Student: The target is a PASTA domain-containing protein from Pseudoclostridium thermosuccinogenes: MGGMKAEGSSNRHAAIPDVAGYTFKRAAKLLEESGVAIRAVKIAAQPKETIMEHDDTFRVIKVKPLDDNTVELLVCKPL

The starting antibody Fv is: VH: QVQLVQSGAEVKKPGASVKVSCRASGYSFLLYYISWVRQAPGQGLEWMGWILYNSGAKDYSQKLQGRVTMTTDTSTNTVYMELRTLQSDDTAVYYCARKSIFYNEDTNPLSMEVWGQGTTVTVSS VL: DVVMTQSPLSLPVTLGQPASISCRSSQSVNDDDPLNSLNWFQQGPGQSPRRLIYKISNRDSGVPDRFSGSGSGTDFTLKISRVEAEDVGVYYCMQEKNYKTTFGGGTKVEIK

Here is the predicted structure of the unmutated complex.
């Protein structure tokens, strides 16, 4: 097999877990266990609040696959 | 408050390897990546690569591909950079720098970039 | 690969006078893309670099307002409105694009 495709020709290349709806802490753990790196995290609806602490409880709204087995996450503050 | 503390100066012979450490202190966990940047005497800054601290994902500059390895030890909050097959033109100060991966809707970064104090590596015969 | 070109390489300045440093990138900057940013760094003598400006024109925390960044596309400028003695050092532009970092060659600012 040439170096064009992984075995099976799956649409779910890199096995990126569907982590939408999870807390950031759980999503980060699942992505790490799957060998998927989080390259950037965009925080939605963050008016005037400082976000410099551990916000492991933020909820993942969207996972955007990027090149090279990496993702960007869109997260929001839980209610 | 947040500090990156690097290992001490090293003197090496051509052909040897060097492993420089960069330890984060005074900071609670955040996902971030560590970039390594070196500076030869009297020269500018040269990017060497980055590693994501928590996952170990990494990318190296093409110039150093094959000679550099970056690793993490999450139990000690430490990142390592190893440069193999040293030559005299690898003499430089080696810096680690932390960048947050978090930003707001306007793509503004949400934490300060932090640099280590630098590690002088001298390669001489 | 991105190539960054700074000018001038050396910039002697009289205290209290303005200074201007130019940076040109071989690849355009998209300010709406967190994977494609243009930044400015300052390195004082014997010190680690520090970020001054991120995303073309945003001053980092603690950076005096005499520093300003501007530009678009491939051409960028760092200005110091009134140079002070603590401003001596080397200034670097940097583009981060698609996970790769490229620094300009640096501009050495000195008091003449």

Where do they meet?

Tutor: Mainly along the target strand from Ala40 to Ile43, whose backbone hydrogen-bonds with that of CDR-H3. Nearby, VH Leu31 and Phe102 rest against target Phe24, and VL Tyr99 against target Arg39. Numbering is sequential along each chain. All structures and changes in binding here are predictions, not measurements.

Student: What does VH Y103W do?

Tutor: VH Tyr103 lies against target Ala40, Val41 and Lys42, pairs with the strand's backbone and hydrogen-bonds to target Glu72. The mutant ranks worse than the start and is dropped. It has no reliable pose, but tryptophan may be too bulky here, and it lacks the hydroxyl.

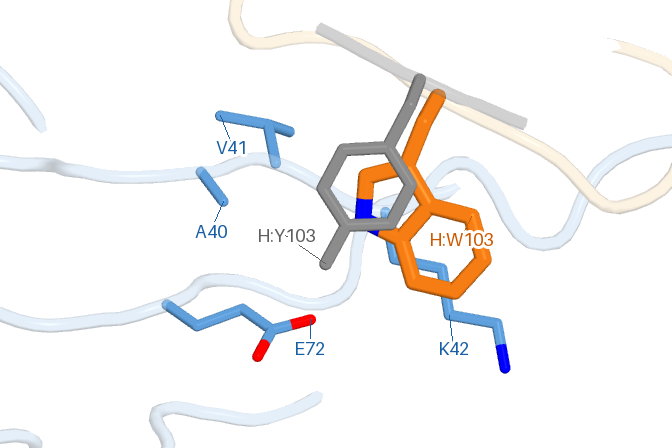
VH Y103W, with the old side chain gray, the new one orange, and target Ala40, Val41, Lys42 and Glu72 blue. In every panel, a dashed line is a polar contact in that particular model; the text goes by what most predictions agree on, which may be fewer bonds.

Student: And VH L30Q with Y103F?

Tutor: VH Leu30 only grazes target Glu53 and His54, while VH Tyr103 has that bond to Glu72. The calculation disfavors the pair and leaves its placement uncertain. Losing the hydroxyl would explain both results at 103, though L30Q may contribute.

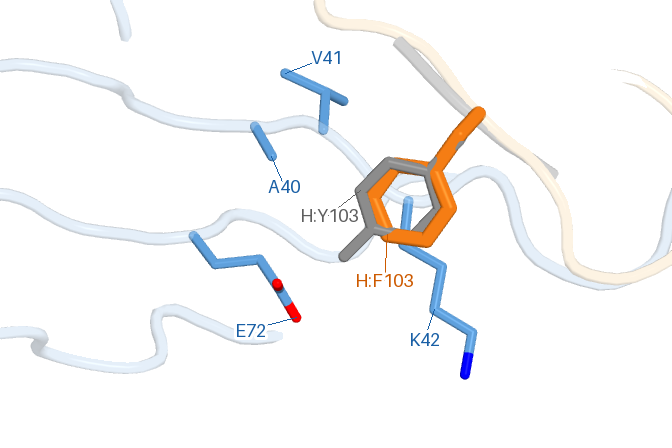
VH Y103F beside target Ala40, Val41, Lys42 and Glu72.

Student: What about VH F102Y?

Tutor: VH Phe102 sits among target Phe24, Val41 and Ile43. Tyrosine scores below it, so we keep the start. No dependable pose emerges, but this greasy patch probably offers a hydroxyl little in return for shedding water.

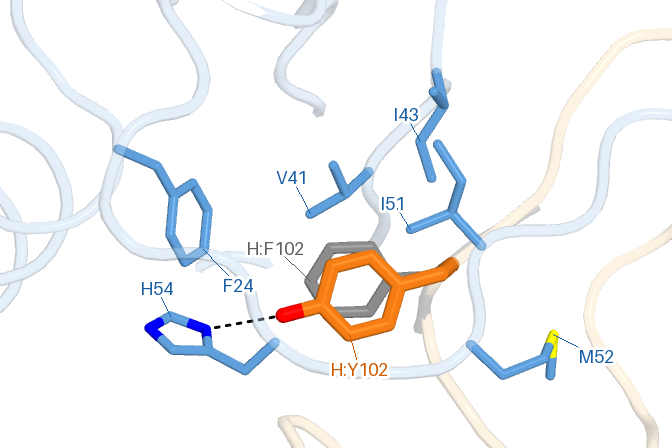
VH F102Y with target Phe24, Val41, Ile43 and His54.

Student: Suppose VH I101F accompanies F102Y?

Tutor: VH Ile101, next to Phe102, touches target Ile38 and Val41 and pairs with the Val41 backbone. This mutant ranks far worse than the start. Its contacts are uncertain, but the loss exceeds that of F102Y alone, suggesting that a ring at 101 crowds the strand pairing.

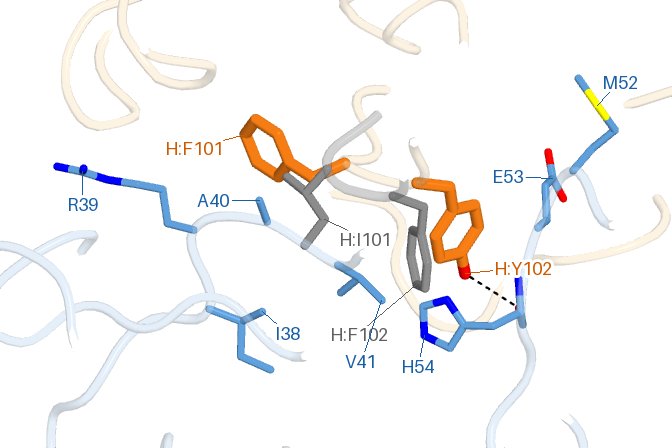
VH I101F and F102Y near target Ile38, Val41 and His54.

Student: How does VH L31Y fare?

Tutor: VH Leu31, in CDR-H1, leans on target Phe24. The predicted effect is large and positive, making this the best design so far. The pose shifts, and tyrosine reaches target Ala28 and His54 as well as Phe24. Its broad ring likely covers this surface more fully.

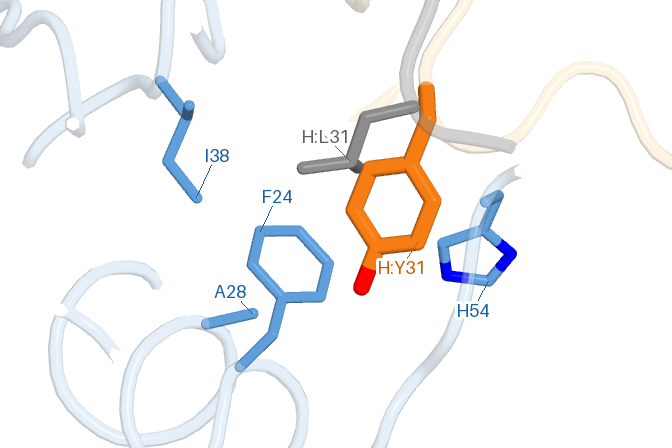
VH L31Y among target Phe24, Ala28, Ile38 and His54.

Student: On that background, what about VH F102K with L110F?

Tutor: VH Phe102 now touches target His54 besides its hydrophobic partners, and VH Leu110 has no consistent contact. The pair is strongly disfavored and is discarded. There is no trustworthy pose; burying lysine's charge is a plausible cause, although the mutations aren't separated.

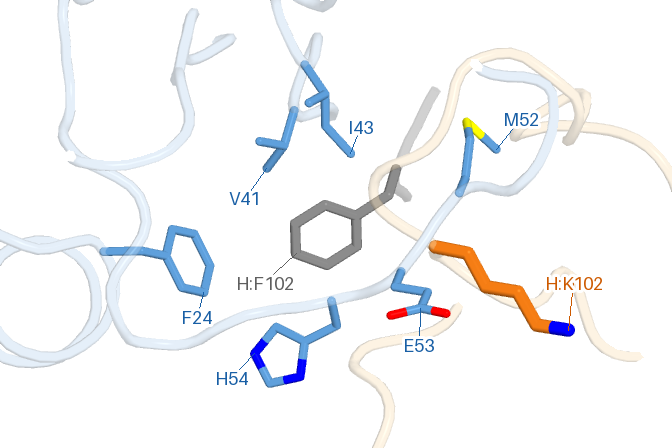
VH F102K, laid onto the earlier pose, near target Phe24, Val41 and Ile43.

Student: And VH N54H with A57K?

Tutor: In CDR-H2, VH Asn54 just brushes target Ile38, and VH Ala57 target Ala37. The mutant ranks better, so both mutations join L31Y in the best design so far. VH His54 hydrogen-bonds to the backbone of target Ile38. VH Lys57 lies along target Ala37 and Thr70 and bonds to the Asp68 backbone, while VH Tyr31 loses target Ala28. The longer side chains seem to bridge a gap, but neither can take sole credit.

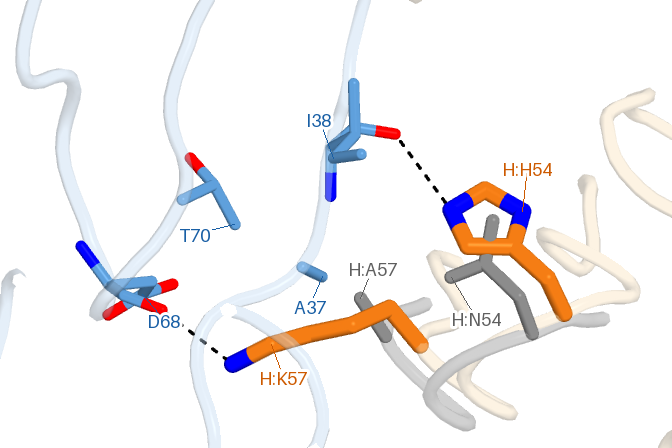
VH N54H and A57K with target Ala37, Ile38, Asp68 and Thr70.

Student: What happens with VH S100I?

Tutor: VH Ser100 makes only glancing contact with target Met52. Isoleucine scores far below it, so serine stays. Without a reliable pose, the contacts don't explain this; perhaps a bulky, branched residue distorts CDR-H3.

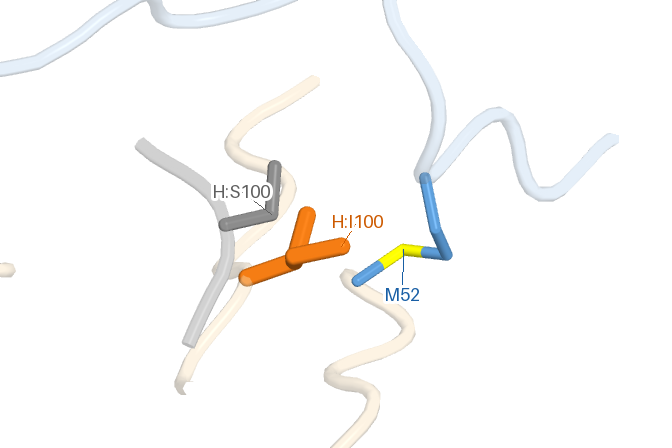
VH S100I, superimposed on the earlier pose, beside target Met52.

Student: What of VH F29S with Y31F?

Tutor: VH Phe29 and Tyr31 both touch target His54, and Tyr31 also meets target Phe24. The ranking is about unchanged, and neither mutation is kept. VH Ser29 hydrogen-bonds to target His54, while VH Phe31 covers target Phe24, Ala28 and His54. The ring at 31 probably matters more than its hydroxyl.

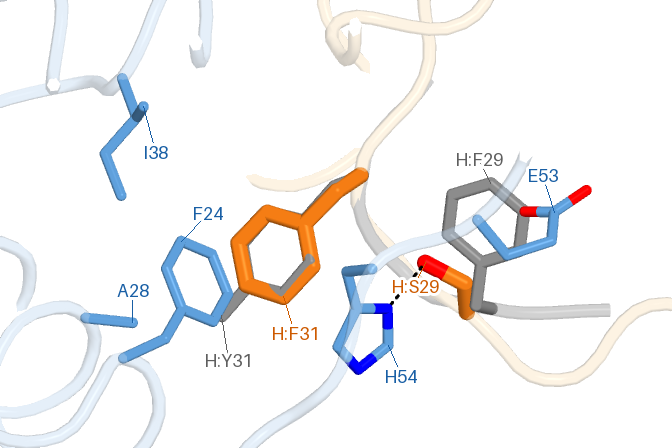
VH F29S and Y31F near target Phe24, Ala28 and His54.

Student: And VH Y31I?

Tutor: That replaces the ring spanning target Phe24 and His54. The predicted effect is strongly negative. Isoleucine keeps only Phe24, like the original leucine, so short aliphatic side chains apparently lack the reach.

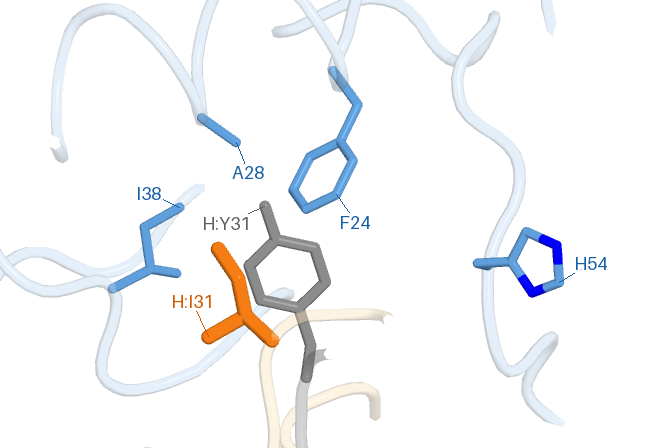
VH Y31I with target Phe24, Ala28, Ile38 and His54.

Student: How about VH Y33W?

Tutor: VH Tyr33 hydrogen-bonds to the backbone of target Arg39. The mutant scores about level with the best design so far, and tyrosine stays. Tryptophan preserves the bond and also rests on Arg39, while VH His54 gains target Ala37. Extra contact need not improve predicted binding.

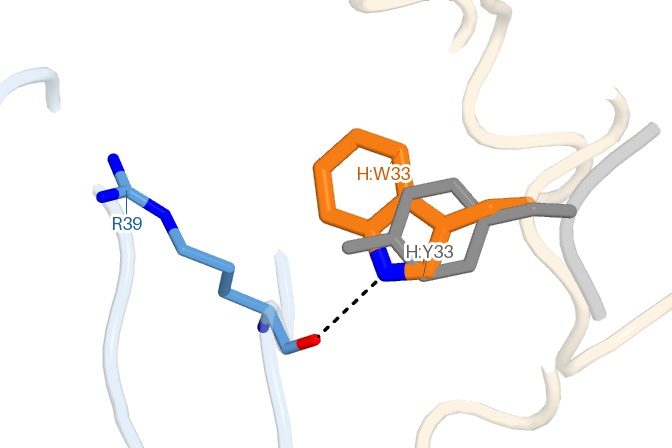
VH Y33W beside target Arg39.

Student: What does VH L52W do?

Tutor: VH Leu52 skims target Ala37, Ile38 and Arg39. The calculation strongly disfavors the mutation. The pose shifts, leaving tryptophan just grazing Ile38. VH Tyr33 loses its bond to target Arg39, and VH Lys57 loses target Asp68 and Thr70. The large ring probably pushes its neighbors off their partners.

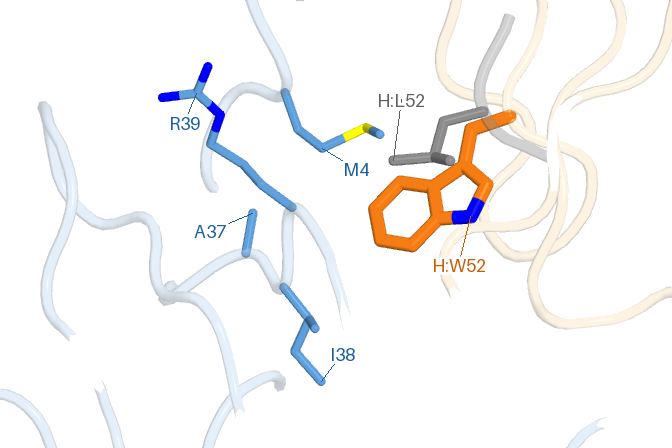
VH L52W with target Met4, Ala37, Ile38 and Arg39.

Student: And VH F29S with D106G?

Tutor: VH Phe29 rests on target His54, and VH Asp106 lightly touches target Gln46 and Pro47. The predicted effect is roughly neutral, so neither is carried forward. VH Ser29 still meets target His54, and glycine has no steady partner. Neither original side chain seems essential.

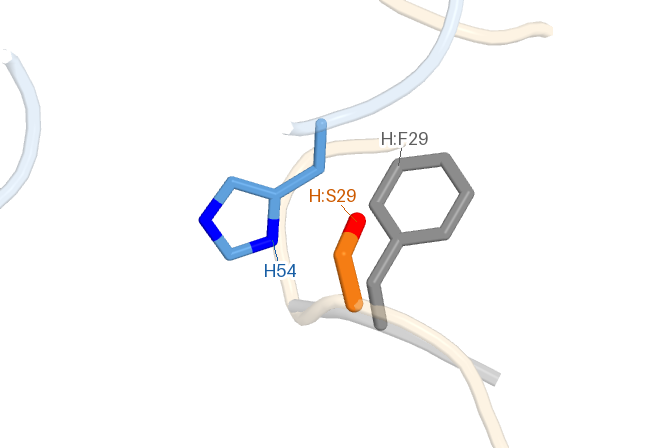
VH F29S beside target His54.

Student: What about VH E105R with L110W?

Tutor: VH Glu105 forms a salt bridge with target Lys42, while VH Leu110 now brushes target Ala40. This mutant ranks worse and is set aside. Arginine only skirts target Lys42, Ile43, Ala45 and Pro47, tryptophan meets target Glu53, and VH Ile101 loses target Arg39. Turning charge attraction into repulsion is a likely cost, though L110W may share the blame.

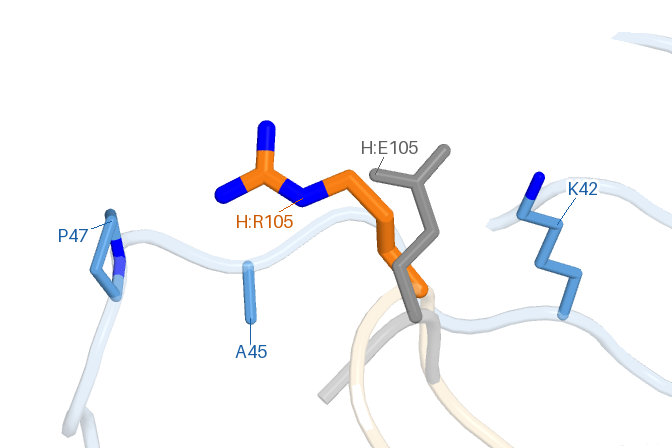
VH E105R near target Lys42, Ala45 and Pro47.

Student: And VH Y31R?

Tutor: VH Tyr31 lies across target Phe24 and His54. The mutant scores below the best design so far. Arginine keeps both partners, while VH His54 gains target Glu32 and VH Ile101 loses target Ile38. It has the reach, but a flexible, charged chain probably suits this surface less than an aromatic ring.

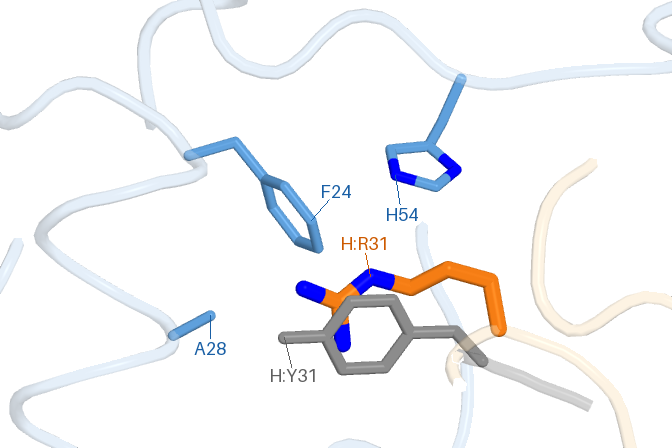
VH Y31R with target Phe24, Ala28 and His54.

Student: Which design ranks best overall?

Tutor: The one with VH L31Y, N54H and A57K, which ranks far better than the start and has a moderately confident predicted interface: VH: QVQLVQSGAEVKKPGASVKVSCRASGYSFLYYYISWVRQAPGQGLEWMGWILYHSGKKDYSQKLQGRVTMTTDTSTNTVYMELRTLQSDDTAVYYCARKSIFYNEDTNPLSMEVWGQGTTVTVSS VL: DVVMTQSPLSLPVTLGQPASISCRSSQSVNDDDPLNSLNWFQQGPGQSPRRLIYKISNRDSGVPDRFSGSGSGTDFTLKISRVEAEDVGVYYCMQEKNYKTTFGGGTKVEIK

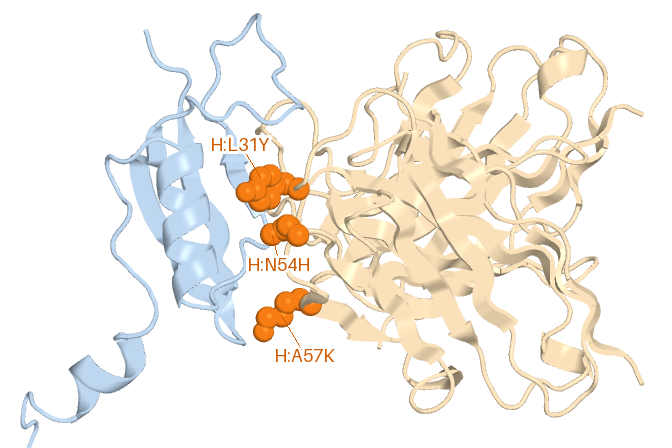
The final complex, with the target pale blue, the binder pale orange, and the VH L31Y, N54H and A57K side chains as orange spheres.

Student: So what does this target want from a binder?

Tutor: The predictions favor CDR-H3 pairing with the target strand, with aliphatic Ile101, nonpolar aromatic Phe102 and hydroxyl-bearing Tyr103 on VH. They favor an aromatic ring at VH 31 across target Phe24 and His54, and longer polar residues at VH 54 and 57, together reaching the target backbone. An acid at VH 105 opposite target Lys42 seems worth keeping, while VH 29, 33 and 106 tolerate the replacements tried.

They argue against added bulk at VH 52, 100, 103 and probably 101, polar groups at VH 102, and short aliphatic residues or arginine at VH 31. Even a residue that hardly touches the target may have no room to grow.